# Side-chain recognition between a minibinder and Immunity protein 35

The target was Immunity protein 35 of a polymorphic toxin system from the Terrabacteria group, possibly a single domain of the full protein.

Target sequence: MASPPESTKTSLRQRLLARARERWPQLATVNVRHHGAFAYITGELADGTTLPLMRLRYTGSARDWGFAIYRASHEDYENSILPSGYPFGTPQEALDCACGLYLNDTTAWLKPPTN

Starting minibinder, 94 residues: SARREVERLVEELDRLVRAHGFSLRVMIVKSFGKWTMMAKVGDSAIKFDKNGNVEKAVLSGITPDLLERMRKIVKKILKVAEENETEYPFMSRQ

Predicted starting complex, target first:
């Protein structure tokens, strides 16, 4: 599985930071770590707590990523579907799914991000 | 296995809501030491605490009777998940 190009890595981080600022003020920032085809996404809360959220799999497009949710009991990730019903989506759709779950906001699963 | 038992109960919940015309998508995770279930049921979204009580919800078309029947199944799911440290990261099987 090919790694994302550097321009795609930059785009991913920019999209996630922009969505976090727009929708998830509980997050002071979002961190992205790349390894192979995977991007590992954590949020940082204002109190310094690190919140693992999700893993995204590069599919060949900056706009469409395979989704895996973080599992705290196993400290790992498992492939899942998004509220849309699809196992892939935009970085913003994925962030909303994970943050809706871990930051306790059910509206995130009903209203997909516009753009 | 505990994972298989969670899957069986989620399928029971799916059959219940489908009989009322709704799709089901769920995740069951441990978050900040607490077990929780988030469910999308048609155009409704419901978060259940570990006892199956509704912690937070946006409801559309869910009657009190249907919700109570769902709660009973959800309570069983969360008990199995907590007792066996078994997360269910899939929203529903399709």
């Amino acid at each position: 599985m090919a790694s994302p190009p550097e321009s795609t890595k930059t785009s991913l981080r920019q999209r996630l930071l922009a969505r976090a600022r727009e929708r998830w003020p509980q997050l002071a920032t979002v961190n992205v770590r790349h390894h192979g085809a995977f991007a590992y996404i954590t949020g940082e809360l204002a109190d310094g707590t690190t919140l693992p959220l999700m893993r995204l799999r590069y599919t060949g497009s900056a706009r469409d990523w395979g989704f895996a949710i973080y599992r705290a009991s196993h400290e790992d990730y498992e492939n899942s579907i998004l509220p849309s019903g699809y196992p892939f989506g935009t970085p913003q759709e994925a962030l909303d799914c994970a943050c809706g779950l871990y930051l306790n906001d059910t509206t995130a699963w009903l209203k997909p991000p516009t753009n | 296995s505990a994972r298989r038992e969670v899957e069986r109960l989620v399928e029971e919940l799916d059959r219940l809501v489908r009989a009322h015309g709704f799709s089901l998508r769920v995740m069951i995770v441990k978050s900040f030491g607490k077990w929780t279930m988030m469910a999308k049921v048609g155009d409704s979204a419901i978060k259940f605490d570990k006892n199956g009580n509704v912690e937070k919800a946006v409801l559309s078309g869910i009657t009190p009777d249907l919700l109570e029947r769902m709660r009973k199944i959800v309570k069983k799911i969360l008990k199995v998940a907590e007792e066996n440290e078994t997360e269910y990261p899939f929203m529903s099987r399709q």

The site on the target combined a largely hydrophobic helical surface (Leu101, Tyr102, Thr106, Trp109 and Leu110), a loop running from Ser80 to Gly85, and a polar patch around Arg71, Ser73 and Glu78. The binder met it mainly with side chains from its strands and loops.

Every structure and binding outcome here came from computation, not from experiment. Each step made one or two substitutions in the binder and was compared with the running best, initially the starting design.

## Step 1. Trp35→Gln

Trp35, on the binder's second strand, rested against target Ser73. With glutamine in its place, predicted affinity was lower, and the starting design was retained. The variant could not be placed reliably on the target, so the value of the broad indole surface remained an inference.

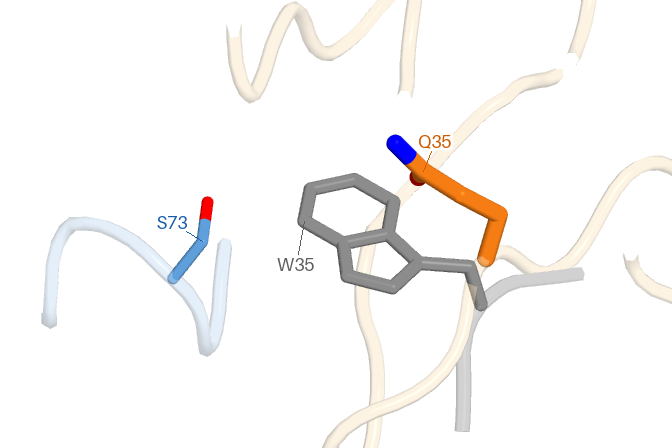
Trp35→Gln beside target Ser73, with the old side chain in gray, the new one in orange and the target in blue. Each close-up shows one of several predicted models, with close polar atoms joined by dashes; a bond that most other predictions lack is treated as absent in the text.

## Step 2. Glu87→Ser and Met91→Trp

Binder loop residue Glu87 lay against target Arg71 and Ser73, hydrogen bonding to the Ser73 side chain and the backbone of Ala72 and Ser73. Met91, on the binder's fifth strand, touched target Ile81. Replacing both was predicted to weaken binding greatly, and neither substitution was kept.

No dependable model of the complex emerged. Serine may have been too short for glutamate's hydrogen bonds, or tryptophan a poor fit for methionine's place.

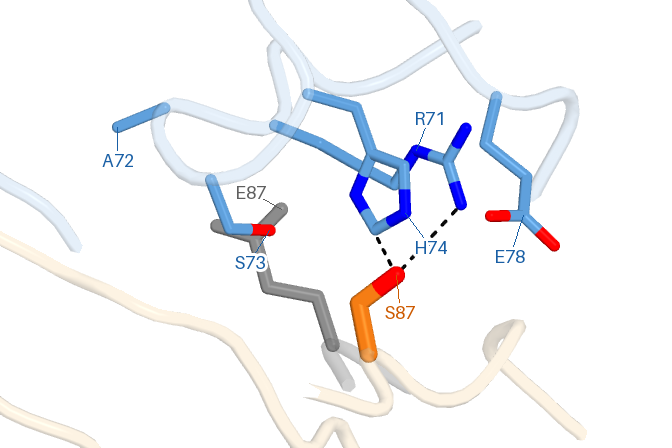
Glu87→Ser with target Arg71, Ala72, Ser73, His74 and Glu78.

## Step 3. Ala39→Leu and Lys47→Gln

Ala39, on the binder's second strand, only grazed target Trp109, while Lys47, on the third, touched and hydrogen bonded to target Asn104. The predicted effect of the pair was negative, and it was dropped. The bound arrangement was uncertain, leaving both crowding by leucine and a disturbed polar contact as possible causes.

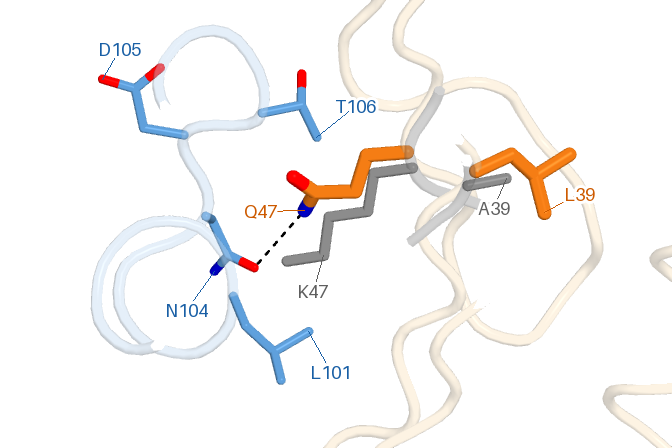
Lys47→Gln and Ala39→Leu with target Leu101, Asn104, Asp105 and Thr106.

## Step 4. Met27→Phe and Asp43→Leu

From the binder's first strand, Met27 reached target Ile69, Cys97, Leu101 and Trp109. Binder loop residue Asp43 made only marginal contact with target Leu110. Predicted affinity was much lower after the two substitutions, so the starting design stood.

The new contacts could not be assigned with confidence. A rigid ring may have fitted poorly where flexible methionine had nestled, although the loop substitution could also have contributed.

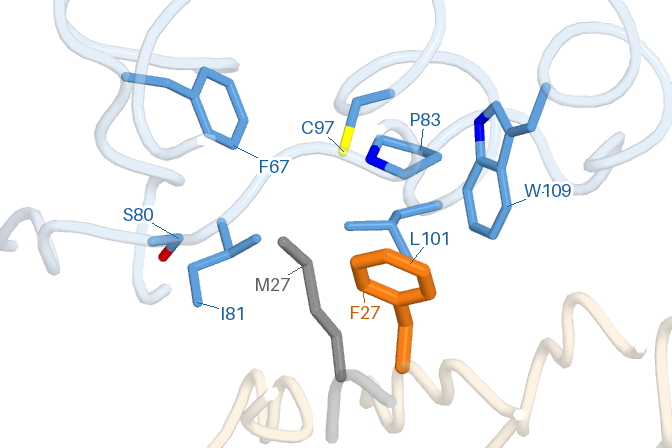
Met27→Phe among target Phe67, Ile81, Pro83, Cys97, Leu101 and Trp109.

## Step 5. Arg25→Phe and Thr36→Lys

Arg25, on the binder's first strand, touched target Gly85, and Thr36, on the second, had no steady partner. Together the substitutions were predicted to strengthen binding greatly, and the variant became the running best.

Phe25 settled against target Ile81, Leu82, Pro83 and Trp109. Lys36 lay along target Leu101 and hydrogen bonded to its backbone and to Asn104, while binder Met38 gained contact with target Gly100. An aromatic ring plausibly suited the nonpolar cluster, and lysine offered more reach than threonine, but their contributions could not be separated.

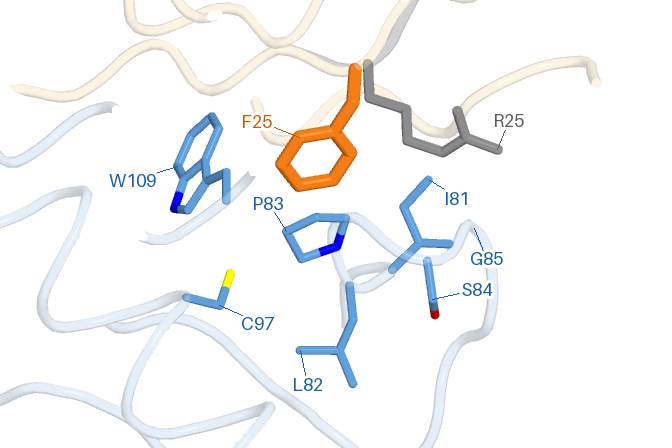
Arg25→Phe with the target's Ile81 to Gly85 segment, Cys97 and Trp109.

## Step 6. Ala45→Trp and Glu87→Trp

Ala45, on the binder's third strand, sat against target Thr106 and Leu110, and Glu87 hydrogen bonded to target Ala72 and Ser73. Tryptophan at both positions had a strongly negative predicted effect and was not carried forward. No reliable placement was obtained. Excess bulk at position 45 and loss of the carboxylate at 87 were both plausible explanations.

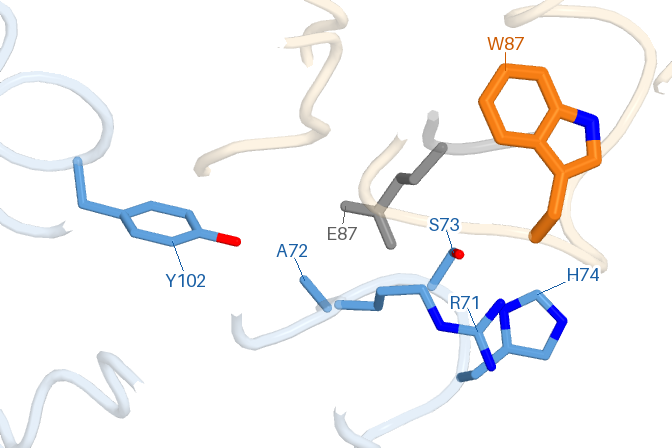
Glu87→Trp, with the variant laid onto the earlier design's pose, near target Arg71, Ala72, Ser73, His74 and Tyr102.

## Step 7. Phe25→Val and Met27→Gln

Binder Phe25 covered target Ile81 to Pro83, Met27 met target Ile69, Cys97 and Leu101, and both touched target Trp109. Predicted affinity was far lower with these neighbours replaced, and the step 5 design remained the running best. Although the variant's geometry was unresolved, shrinking one side chain and making the other polar probably eroded a shared hydrophobic surface.

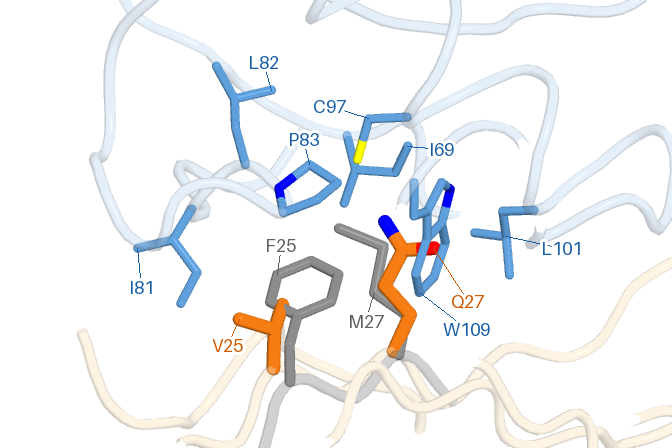
Met27→Gln and Phe25→Val with target Ile69, Ile81, Leu82, Pro83, Cys97, Leu101 and Trp109.

## Step 8. Lys30→Ala and Glu87→Phe

Lys30, on the binder's first strand, brushed target Ala72 and Tyr102, while Glu87 held its hydrogen bonds to target Ala72 and Ser73. This pair was predicted to weaken binding and was set aside.

Both new side chains merely skimmed target Ser73. Binder Lys36 and Met38 also lost their packing against target Leu101 and Gly100, respectively. Phenylalanine's inability to replace the hydrogen bonds was a likely contributor.

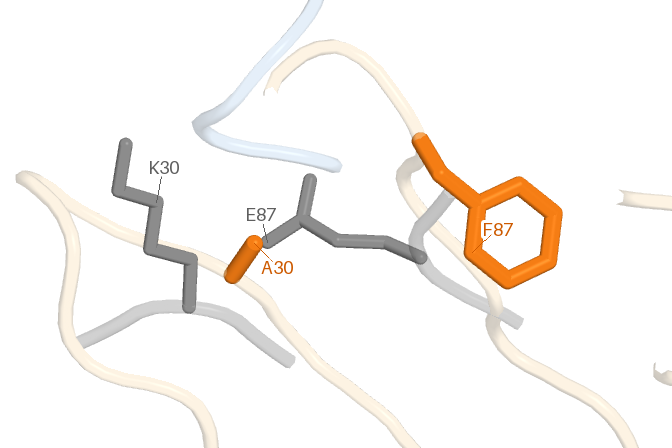
Glu87→Phe and Lys30→Ala, with the old binder laid onto the new pose and no target residue near enough to draw.

## Step 9. Phe25→Tyr

This substitution added a hydroxyl to the binder ring lying against target Ile81, Leu82, Pro83 and Trp109. Predicted affinity was much higher, making this variant the running best.

Tyr25 preserved those contacts and added a hydrogen bond to the backbone of target Ile81, although binder Met38 lost touch with target Gly100. The hydroxyl probably helped by satisfying a backbone polar group without sacrificing the ring's packing.

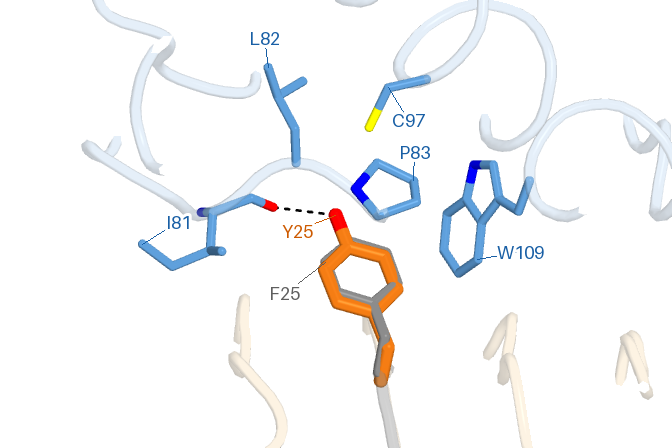
Phe25→Tyr with target Ile81, Leu82, Pro83, Cys97 and Trp109.

## Step 10. Met91→Thr

Binder Met91, which rested on target Ile81, was exchanged for a shorter, branched residue. The predicted effect was strongly negative, so methionine stayed.

Thr91 still touched target Ile81, but binder Val29 parted from target Tyr102, and binder Phe32 from target Leu51. The local contact did not explain the result, though the losses elsewhere suggested that methionine helped seat the binder as a whole.

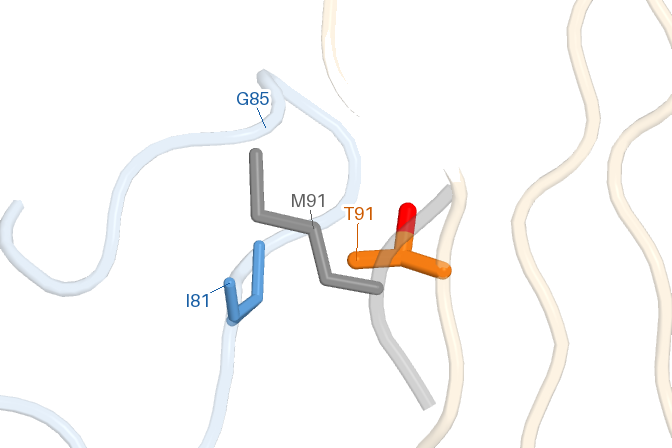
Met91→Thr beside target Ile81 and Gly85.

## Step 11. Tyr25→Trp and Gly42→Phe

Binder Tyr25 lay against target Ile81 to Pro83 and Trp109 and bonded to the Ile81 backbone. Gly42, in a binder loop, scarcely reached target Leu110. Enlarging both was predicted to weaken binding sharply, and the step 9 design was retained.

Trp25 kept tyrosine's partners, adding target Cys97 and a hydrogen bond to the Leu82 backbone, while Phe42 stayed peripheral. Other contacts formed too, but binder Met27 lost target Trp109, and binder Arg3 lost its salt bridge to target Glu78. The added bulk may have unsettled the surrounding fit.

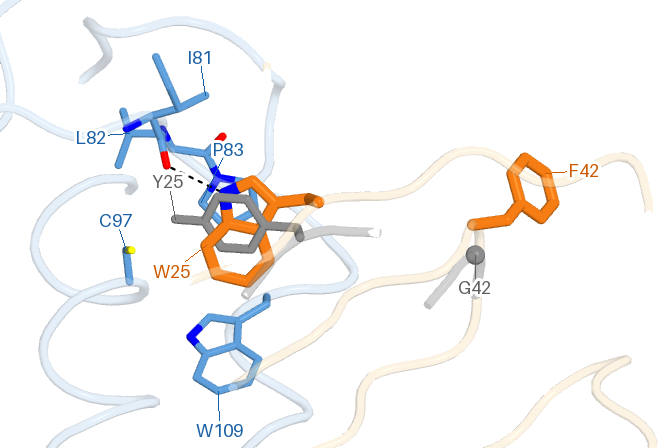
Tyr25→Trp and Gly42→Phe with target Ile81, Leu82, Pro83, Cys97 and Trp109.

## Step 12. Ala45→Val and Pro89→Ala

Binder Ala45 contacted target Thr106 and Leu110, and Pro89, on the binder's fifth strand, touched target Glu78. The predicted effect was positive, and both substitutions entered the running best.

Val45 extended its contacts to target Trp109, whereas Ala89 had no steady partner. Binder Lys36 traded packing on target Leu101 for a hydrogen bond to the Tyr102 backbone. Binder Met38 regained target Gly100, and binder Lys40 lost target Leu110. Valine may have filled the space over the helical surface better, but it was never tested alone.

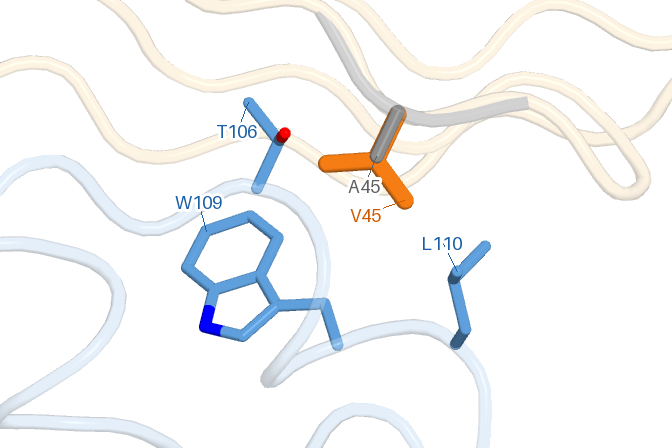
Ala45→Val with target Thr106, Trp109 and Leu110.

## Step 13. Glu87→Val

Binder Glu87 still lay against target Arg71 and Ser73 and hydrogen bonded to the backbone of Ala72 and Ser73. With valine there, predicted affinity was far lower, and glutamate was kept.

Val87 touched target Ile69, Arg71 and Glu78 but made no hydrogen bonds. Binder Phe32 also lost target Thr49, and binder Lys36 its bond to the target's Leu101 backbone. In keeping with steps 2, 6 and 8, this suggested that packing could not stand in for glutamate's polar contacts.

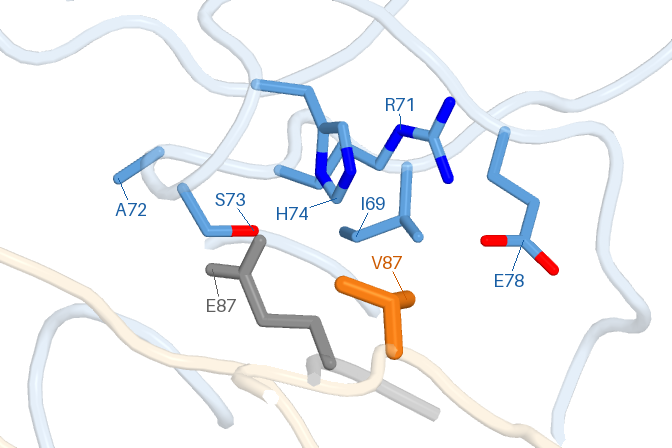
Glu87→Val with target Ile69, Arg71, Ala72, Ser73, His74 and Glu78.

## Step 14. Arg3→Glu

Arg3, on the binder's first helix, formed a salt bridge with target Glu78 while lying near the like charge of target Arg71. Reversing its charge left predicted affinity essentially unchanged, and the running best kept arginine. Glu3 made no steady contact, so an attraction and a repulsion may have disappeared together at little net cost.

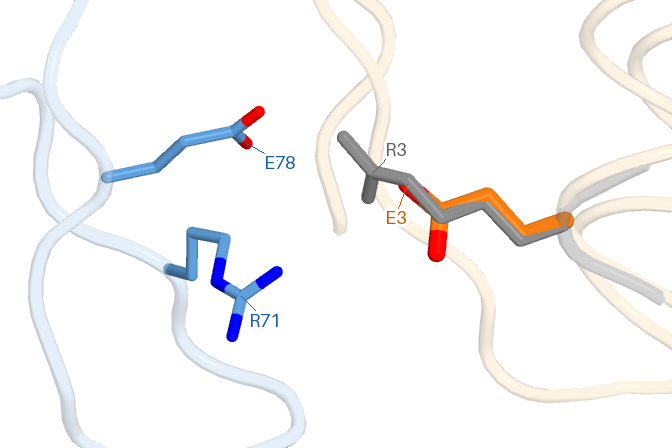
Arg3→Glu with target Arg71 and Glu78.

## Step 15. Met27→Val and Met91→Asn

Binder Met27 now touched target Ile69, Leu101 and Trp109, while Met91 spanned target Ile81, Pro83 and Gly85. Shortening both was predicted to weaken binding, and the methionines were retained.

Val27 no longer reached target Ile69. Asn91 kept target Ile81 and hydrogen bonded to the Leu82 backbone, but gave up Pro83 and Gly85. The new bond apparently did not repay the packing lost at one or both positions.

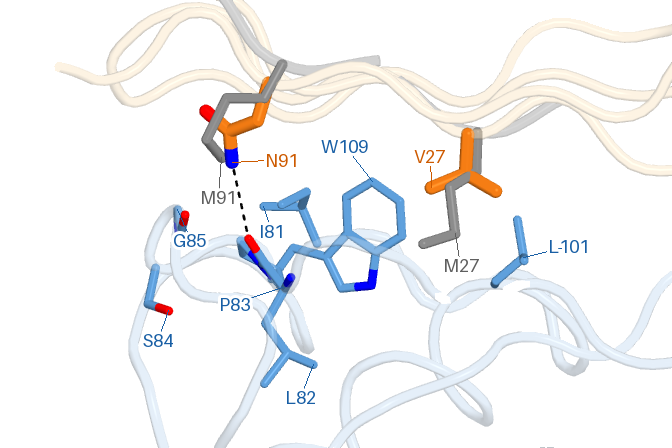
Met27→Val and Met91→Asn with the target's Ile81 to Gly85 segment, Leu101 and Trp109.

## Step 16. Glu85→Phe and Met91→Arg

Binder loop residue Glu85 hydrogen bonded to target Ser73, and Met91 lay across target Ile81, Pro83 and Gly85. The predicted effect of replacing them was strongly negative, and the running best stood.

The binder shifted on the target. Phe85 found no steady partner, while Arg91 formed a salt bridge with target Glu78 and binder Arg3 lost its own. The new ion pair probably could not offset the lost packing and hydrogen bond.

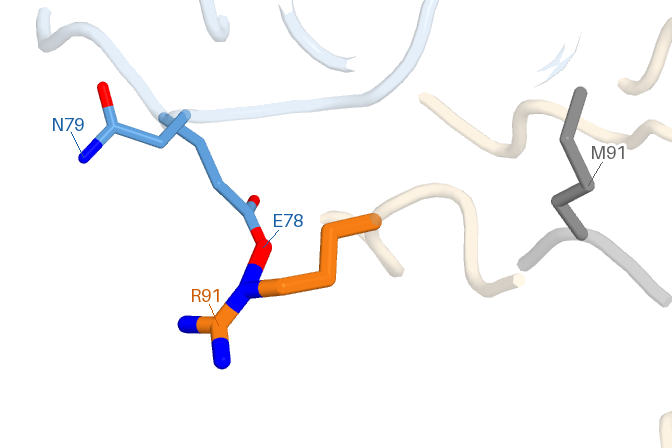
Met91→Arg, with the old binder laid onto the new pose, near target Glu78 and Asn79.

## The resulting design

The best design overall was that of step 12, carrying Arg25→Tyr, Thr36→Lys, Ala45→Val and Pro89→Ala. Its interface was modelled with confidence, and its predicted affinity was much higher than that of the starting design.

Final sequence: SARREVERLVEELDRLVRAHGFSLYVMIVKSFGKWKMMAKVGDSVIKFDKNGNVEKAVLSGITPDLLERMRKIVKKILKVAEENETEYAFMSRQ

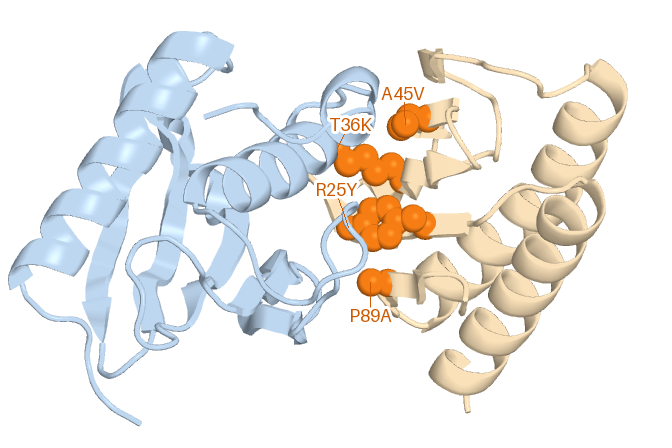
The whole final complex, with the target in pale blue, the binder in pale orange and the side chains that differ from the start as orange spheres.

## What the target wanted from a binder

The predictions most clearly favored three binder residues, each supported by a single substitution. Tyrosine at 25 combined aromatic packing with a hydrogen bond to the target's Ile81 backbone. Glutamate at 87 accepted hydrogen bonds from the backbone of target Ala72 and Ser73. Methionine at 91 laid a long, flexible, nonpolar chain along the target's Ile81 to Gly85 segment.

Paired substitutions gave less direct support for methionine at 27 and a modest hydrophobic residue such as valine at 45, both against target Trp109, and for lysine at 36, reaching target Asn104 and the nearby backbone. The predictions also preferred tryptophan to glutamine at binder position 35, but were indifferent to charge reversal at 3.

They disfavored designs that removed the carboxylate at 87, replaced methionine at 27 or 91 with shorter, polar or aromatic residues, or carried tryptophan at 25 or 45, although those tryptophans were seen only in pairs. Overall, the predictions favored closely fitted hydrophobic side chains accompanied by hydrogen bonds to the target's backbone.